Fitting a helical minibinder to a YaeQ family protein

The site on this YaeQ family protein from Pseudomonadota poses a mixed chemical problem. Its strands and loops set greasy and aromatic side chains among amides, hydroxyls and acids, so a binder must cover the former without leaving the latter short of water or hydrogen-bond partners.

Target sequence: MALKSTIFKVDLQIADMDRHYYADHALTLARHPSENDERLMARVLAFALHADDTLAFANGLTSNDEPDLWKRELTGDISLWVDVGQPEEKLLRKASHRAREVVLLCFGRTAEVWWAQNRSALERYDNLKVLHLSQEAVQALAALVERTMRLQCTIQDGQIWLGHERQTVQLEVAVWKQPKAGPR

Starting binder, 72 residues: NLSEEEKAAQLAAYKEFARLLKEMRKAKKAGDNKKAKKIYKKFQKLAKKHPSSLMRFLAQVAKHVMKPVLAQ

Predicted structure:
Amino acid sequence: MALKSTIFKVDLQIADMDRHYYADHALTLARHPSENDERLMARVLAFALHADDTLAFANGLTSNDEPDLWKRELTGDISLWVDVGQPEEKLLRKASHRAREVVLLCFGRTAEVWWAQNRSALERYDNLKVLHLSQEAVQALAALVERTMRLQCTIQDGQIWLGHERQTVQLEVAVWKQPKAGPR
Amino acid sequence: NLSEEEKAAQLAAYKEFARLLKEMRKAKKAGDNKKAKKIYKKFQKLAKKHPSSLMRFLAQVAKHVMKPVLAQ
């Protein structure tokens, strides 16, 4: 395949008041030729929601052995596996056995149908969290896309403001499945 | 590396911004525009005291939340 990814630069400032996490990230994202701006921004939102110094983008779109984002420890163990979209159940099963925690940020016009079809099978994965990003929200996020972006993300009480000085998107992410509570 | 005092001061500033934002959102939701405007002024003053790109963004979020109130 001779088609090339398009490179996007994102300076992302995060003020996550729910996690007490405040940081700046200089991100480089490759948008695969089969990827659209909605999926690109779903990955950016997933980054904002889970960011720390160890979170990295991976090759989930082109590899069944990698997520869209992950946190890996120095041992090679996967502490967090994050996918966006509507993956096959078997890929989430594989992820749930490979990583300590698994998150799906589910989106797309058929996301609710996908959830109805898969929710029963997915209930068994105690380390899986399923979030839903509405089509309206992801379309609004896609409208922010430029080759070089300076984006800010503030999170408080589950409310998310993501954007820049000229355009800010306010959204929430629904929780469709919580992981099973472990010992504290 | 920042000193423990500098790290504590930064954290205290972020906590105060978070508290003010929550109070401002509550006042706006309750329709108490006078209180919301007072909190917004406190927010602006605190943001000037701590000039950084993150603080400018927090000020922008506060402005976005207050937009209907400020437009009157």
């Amino acid at each position: 395949m001779a088609l090339k990814s398009t490179i996007f630069k994102v300076d992302l400032q995060i003020a996550d008041m729910d996690r007490h996490y405040y940081a700046d990230h200089a991100l480089t994202l490759a948008r695969h030729p089969s990827e659209n701006d909605e999926r690109l921004m779903a990955r950016v939102l997933a980054f904002a929601l889970h960011a720390d110094d160890t979170l990295a983008f991976a090759n989930g779109l082109t590899s069944n052995d990698e997520p869209d984002l992950w946190k890996r420890e120095l041992t090679g163990d996967i502490s967090l596996w994050v996918d966006v979209g509507q993956p096959e159940e078997k890929l989430l099963r594989k992820a749930s056995h490979r990583a300590r925690e698994v998150v799906l940020l589910c989106f797309g016009r058929t996301a609710e149908v996908w959830w109805a079809q898969n929710r029963s099978a997915l209930e068994r994965y105690d380390n899986l969290k399923v979030l839903h990003l509405s089509q309206e929200a992801v379309q609004a996020l896609a409208a922010l896309v430029e080759r070089t972006m300076r984006l800010q993300c503030t999170i408080q009480d589950g409310q998310i403001w993501l954007g820049h000085e000229r355009q800010t998107v306010q959204l929430e992410v629904a929780v469709w499945k919580q992981p099973k509570a472990g010992p504290r | 590396n920042l000193s423990e005092e500098e790290k504590a001061a930064q954290l205290a500033a972020y906590k105060e911004f978070a508290r003010l934002l929550k109070e401002m959102r509550k006042a706006k939701k309750a329709g108490d525009n006078k209180k919301a405007k007072k909190i917004y002024k406190k927010f602006q003053k605190l943001a000037k005291k701590h000039p950084s790109s993150l603080m400018r963004f927090l000020a922008q979020v506060a402005k976005h939340v207050m937009k209907p109130v400020l437009a009157q």

All structures and outcomes here are a model's predictions, plausible but unverified by measurement. Every replacement is made in the binder, on the current lead, which at first is the starting design.

Problem. Is R25V, in helix 1, a favourable change for binding?

Solution. No, it is predicted to be unfavourable. Binder R25 hydrogen-bonds to target Q156, forms a salt bridge with D157 and rests against W161. With valine, the model cannot place the binder reliably, probably because a short, uncharged side chain supplies neither polar link.

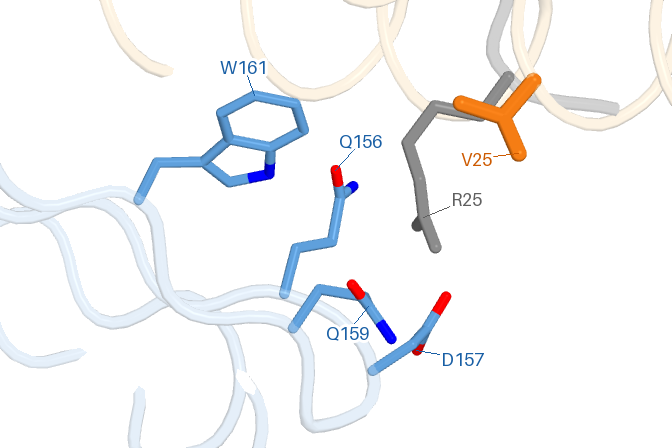
R25V, with the old side chain gray, the new one orange, and target Q156, D157, Q159 and W161 blue. The close-ups each come from a single predicted structure, whose polar contacts are dashed; the text goes by what most predictions agree on, which may be fewer bonds.

Problem. Is the variant with L58N and K67A, both in helix 3, better than the current lead, worse or the same?

Solution. Better, by prediction, and it becomes the current lead. Binder L58 leans on target T154, whereas N58 hydrogen-bonds to it, and binder F17 gains contact with target M17. Position 67 has no lasting target contact either way. An amide suits a threonine neighbour, but neither replacement can be credited alone.

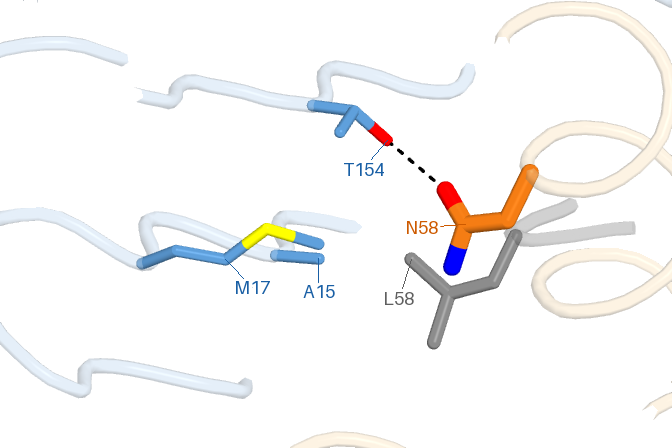
L58N beside target A15, M17 and T154.

Problem. Are F57S and Q60K, together in helix 3, harmful or helpful to the complex?

Solution. Harmful, in the model. Binder F57 spreads across target Q152, W161 through H164, and T168. Serine keeps only Q152 and adds a hydrogen bond to target Q13. Binder K60 merely grazes target E165, where Q60 rests, and binder N58 loses its hydrogen bond. Losing the ring is a plausible cause, though lysine may contribute.

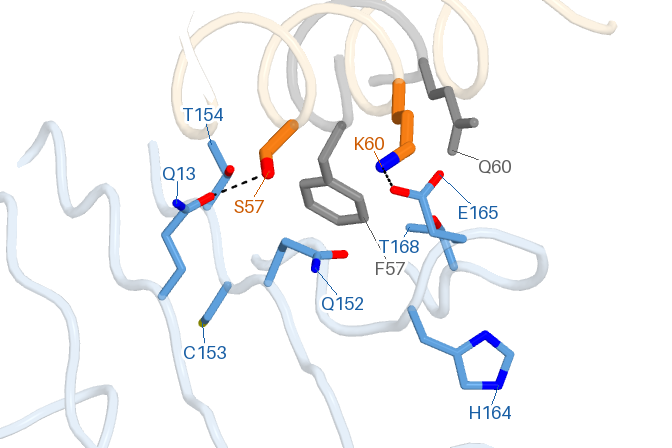
F57S and Q60K with target residues including Q13, Q152, E165 and T168.

Problem. Before L21T, in helix 1, goes on the order sheet, does it hurt binding?

Solution. Yes, predicted binding suffers badly. Binder L21 lies against target Q156, and with threonine no dependable arrangement of the complex emerges. The shorter, more polar side chain may cover this spot poorly.

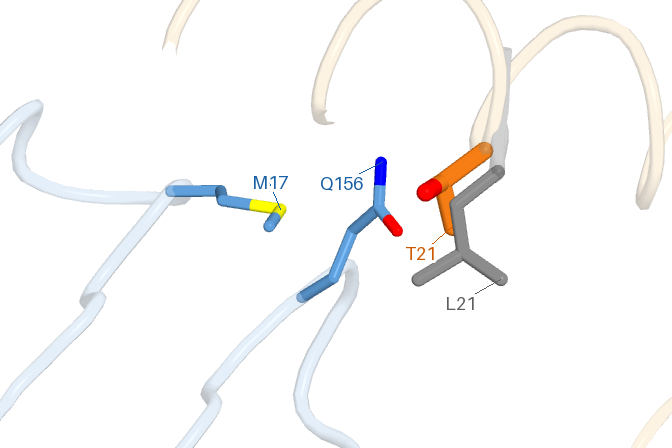
L21T near target M17 and Q156.

Problem. Is L21F, at the same position, a favourable change?

Solution. It is computed to be neutral, so the current lead keeps leucine. Phenylalanine retains target Q156 and reaches W161, while binder K22 also meets Q156. The ring appears to fit, but the added contacts bring no clear advantage.

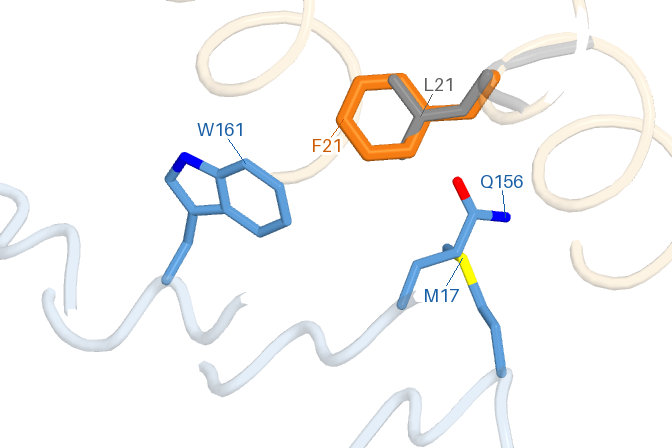
L21F near target M17, Q156 and W161.

Problem. Is the F57L variant better, worse or the same?

Solution. Far worse, by prediction. The broad footprint of binder F57 gives way to a complex the model cannot settle. Leucine is also hydrophobic, so the ring's size and flat face probably matter.

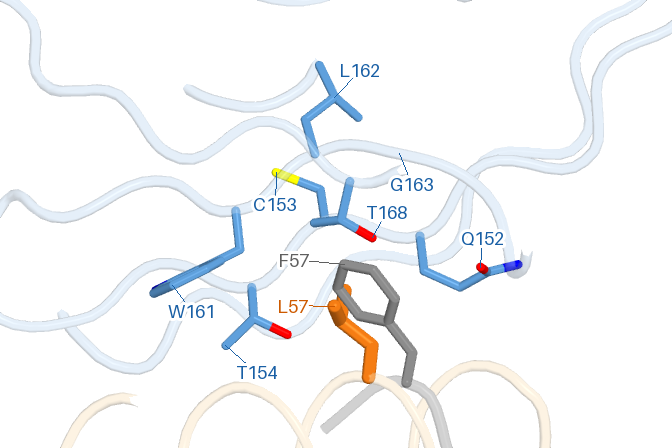
F57L with target residues including Q152, W161 and T168.

Problem. Is L21Y harmful or helpful to the complex?

Solution. Very harmful, in the model. Where leucine touches target Q156, tyrosine leaves the binder's placement uncertain. Since phenylalanine is tolerated, the likely culprit is the extra hydroxyl, perhaps crowded or buried without a partner.

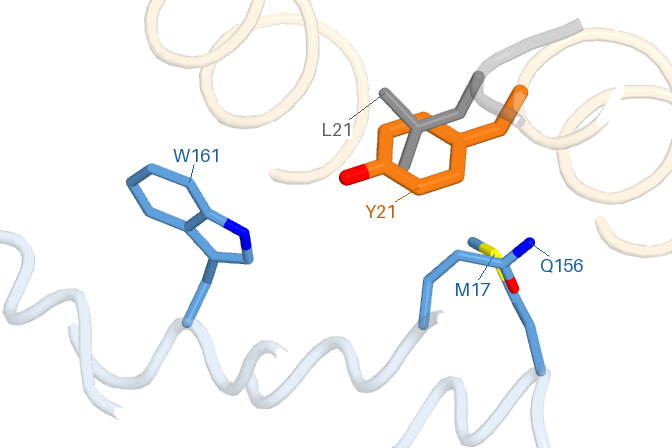
L21Y near target M17, Q156 and W161.

Problem. Does H64L, in helix 3, hurt binding?

Solution. No, it is predicted to help, and it joins the current lead. Histidine only brushes target W161 and Q170, whereas leucine settles against T168, perhaps suiting its methyl group. Binder R25 also gains a hydrogen bond to the backbone of target Q156.

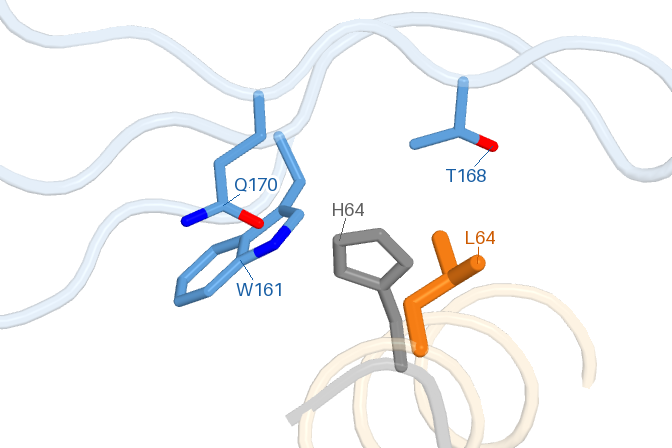
H64L beside target W161, T168 and Q170.

Problem. With binder L64 in place, is L21F a favourable change?

Solution. Yes, it is now computed to be favourable and is kept. Leucine here touches target Q156 and W161, and phenylalanine adds M17, a good partner for an aromatic ring. Binder R25 gives up target W161 and its bond to the Q156 backbone. The earlier neutral result suggests that the ring's value depends on its surroundings.

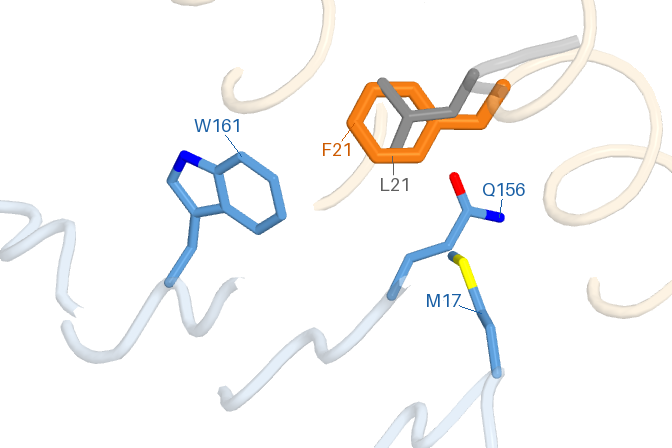
L21F with target M17, Q156 and W161.

Problem. Is the R56K variant, in helix 3, better, worse or the same?

Solution. Better, by prediction, and it is carried forward. Both side chains form a salt bridge with target E165, so that contact does not explain the gain. A small shift may: binder K15, L54 and F57 pick up target H20, Y22 and C153, respectively.

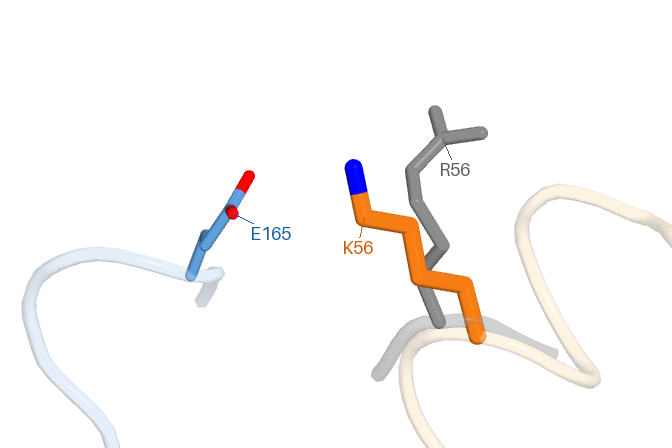
R56K beside target E165.

Problem. Are L54H and V61L, together in helix 3, harmful or helpful?

Solution. Very harmful, in the model. Binder L54 covers target Q13, I14, A15, Y22 and Q152. Histidine keeps Q13 and Y22 but shifts to A23 and a hydrogen bond with D24. Binder L61 adds target T154 to valine's contact with W161. Among other changes, binder K56 loses its salt bridge. Either replacement could be unseating the helix.

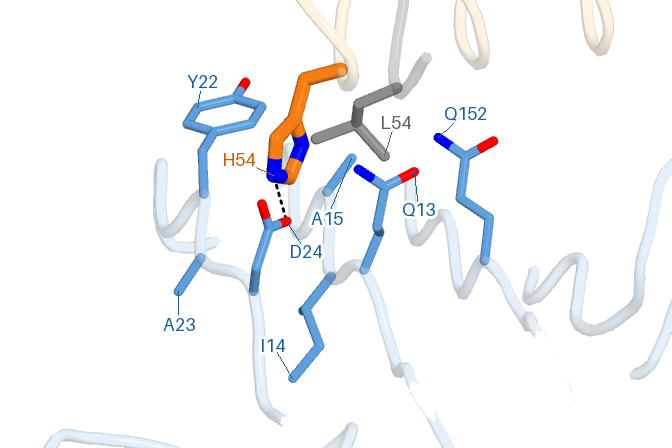
L54H with target residues including Q13, A15, Y22 and D24.

Problem. Before Y14V in helix 1 and N58W in helix 3 are ordered together, do they hurt binding?

Solution. Yes, expected binding falls sharply. Binder position 14 still touches target Y22, and binder W58 keeps a hydrogen bond to target T154 while covering A15 and M17. However, binder K15, F17 and L54 lose target H20, M17 and Q13, respectively. Tryptophan may crowd its neighbours, or valine may replace tyrosine poorly.

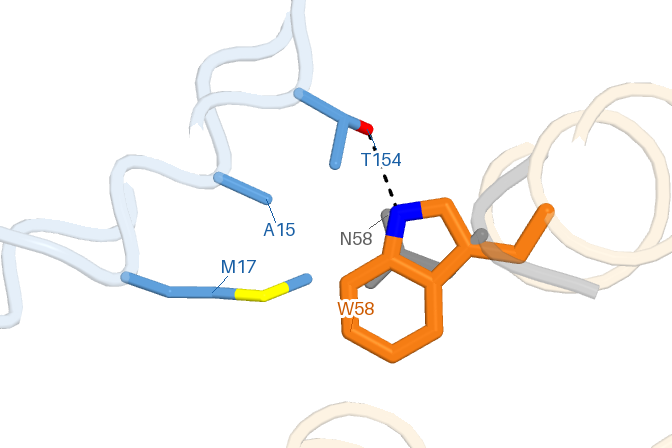
N58W beside target A15, M17 and T154.

Problem. Is F43L, in helix 2, a favourable change?

Solution. Yes, it is predicted to be favourable and enters the current lead. Neither side chain stays in touch with the target, yet binder S53 gains a backbone hydrogen bond with target Q152, and binder N58 meets target M17. The effect is presumably indirect, through the packing of the helices.

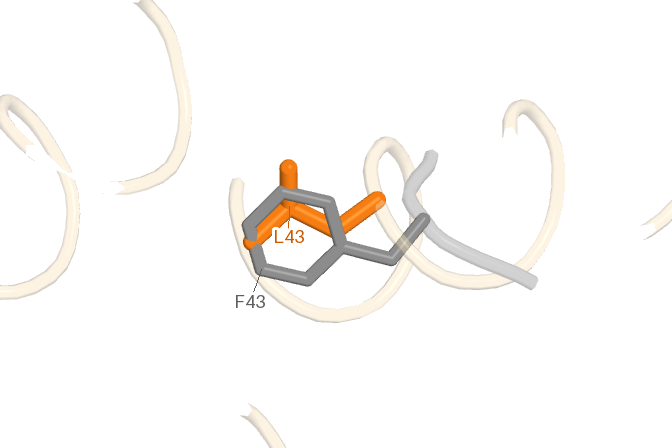
F43L, with no target residue near enough to draw.

Problem. Is the variant with R25S and L54N better, worse or the same?

Solution. Far worse, by prediction. Serine loses arginine's hydrogen bond to target Q156 and salt bridge with D157. Asparagine only skims the strand where leucine covers target Q13, I14 and A15. Binder K29 pairs with D157 instead, apparently too little compensation for disturbing both helices.

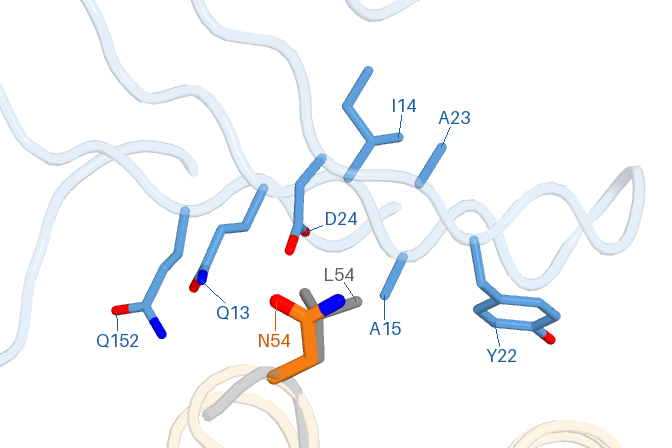
L54N with target residues including Q13, I14, A15 and D24.

Problem. Are N58L and Q60L together harmful or helpful?

Solution. Neither: the modelled effect is roughly neutral, and the current lead stands. Binder L58 trades a hydrogen bond to target T154 for packing across A15, M17 and T154. Binder L60 still touches target E165 but loses hydrogen bonds to T168 and the H164 and E165 backbone. Nonpolar contact may offset the lost bonds.

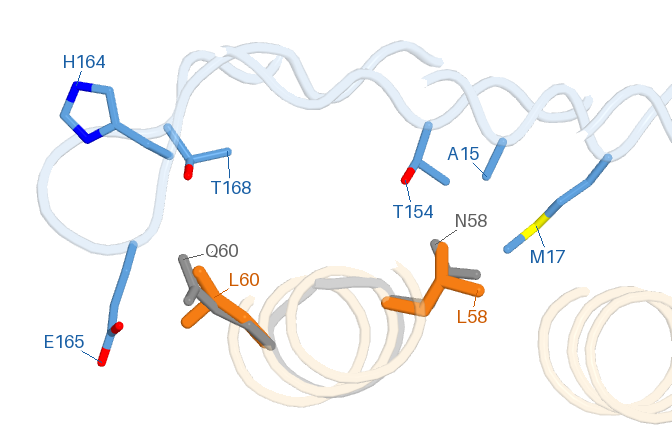
N58L and Q60L with target A15, M17, T154, H164, E165 and T168.

The best design overall carries L21F, F43L, R56K, L58N, H64L and K67A, and is predicted to be far better than the start.

Final sequence: NLSEEEKAAQLAAYKEFARLFKEMRKAKKAGDNKKAKKIYKKLQKLAKKHPSSLMKFNAQVAKLVMAPVLAQ

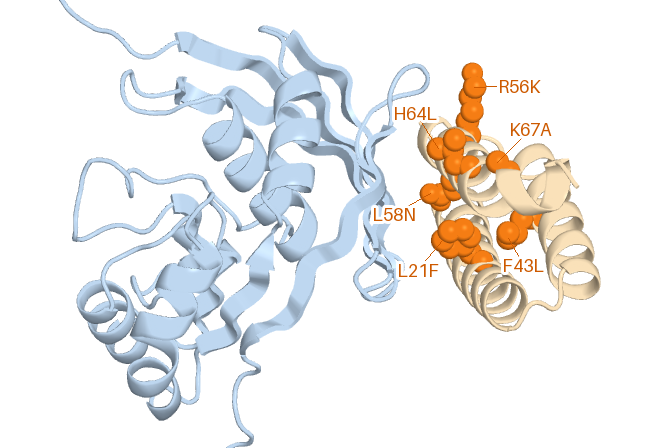
The final complex, with the target pale blue, the binder pale orange and side chains that differ from the start as orange spheres.

The predictions favour an interface carried by binder helices 1 and 3. Helix 1 does best with phenylalanine at 21, against target M17, Q156 and W161, and a long, positive arginine at 25 for target Q156 and D157. Helix 3 does best with leucine at 54 over target Q13 to A15, lysine at 56 for target E165, a broad ring at 57 between target Q152 and W161, and leucine at 64 against target T168. Binder positions 58 and 60 accept either a pair of amides or a pair of leucines, and leucine is preferred at 43, away from the interface.

The predictions disfavour hydroxyl-bearing side chains at binder position 21, short ones at 25 and loss of the ring at 57. Polar residues at 54 and tryptophan at 58 also look risky, though they appear only alongside other replacements.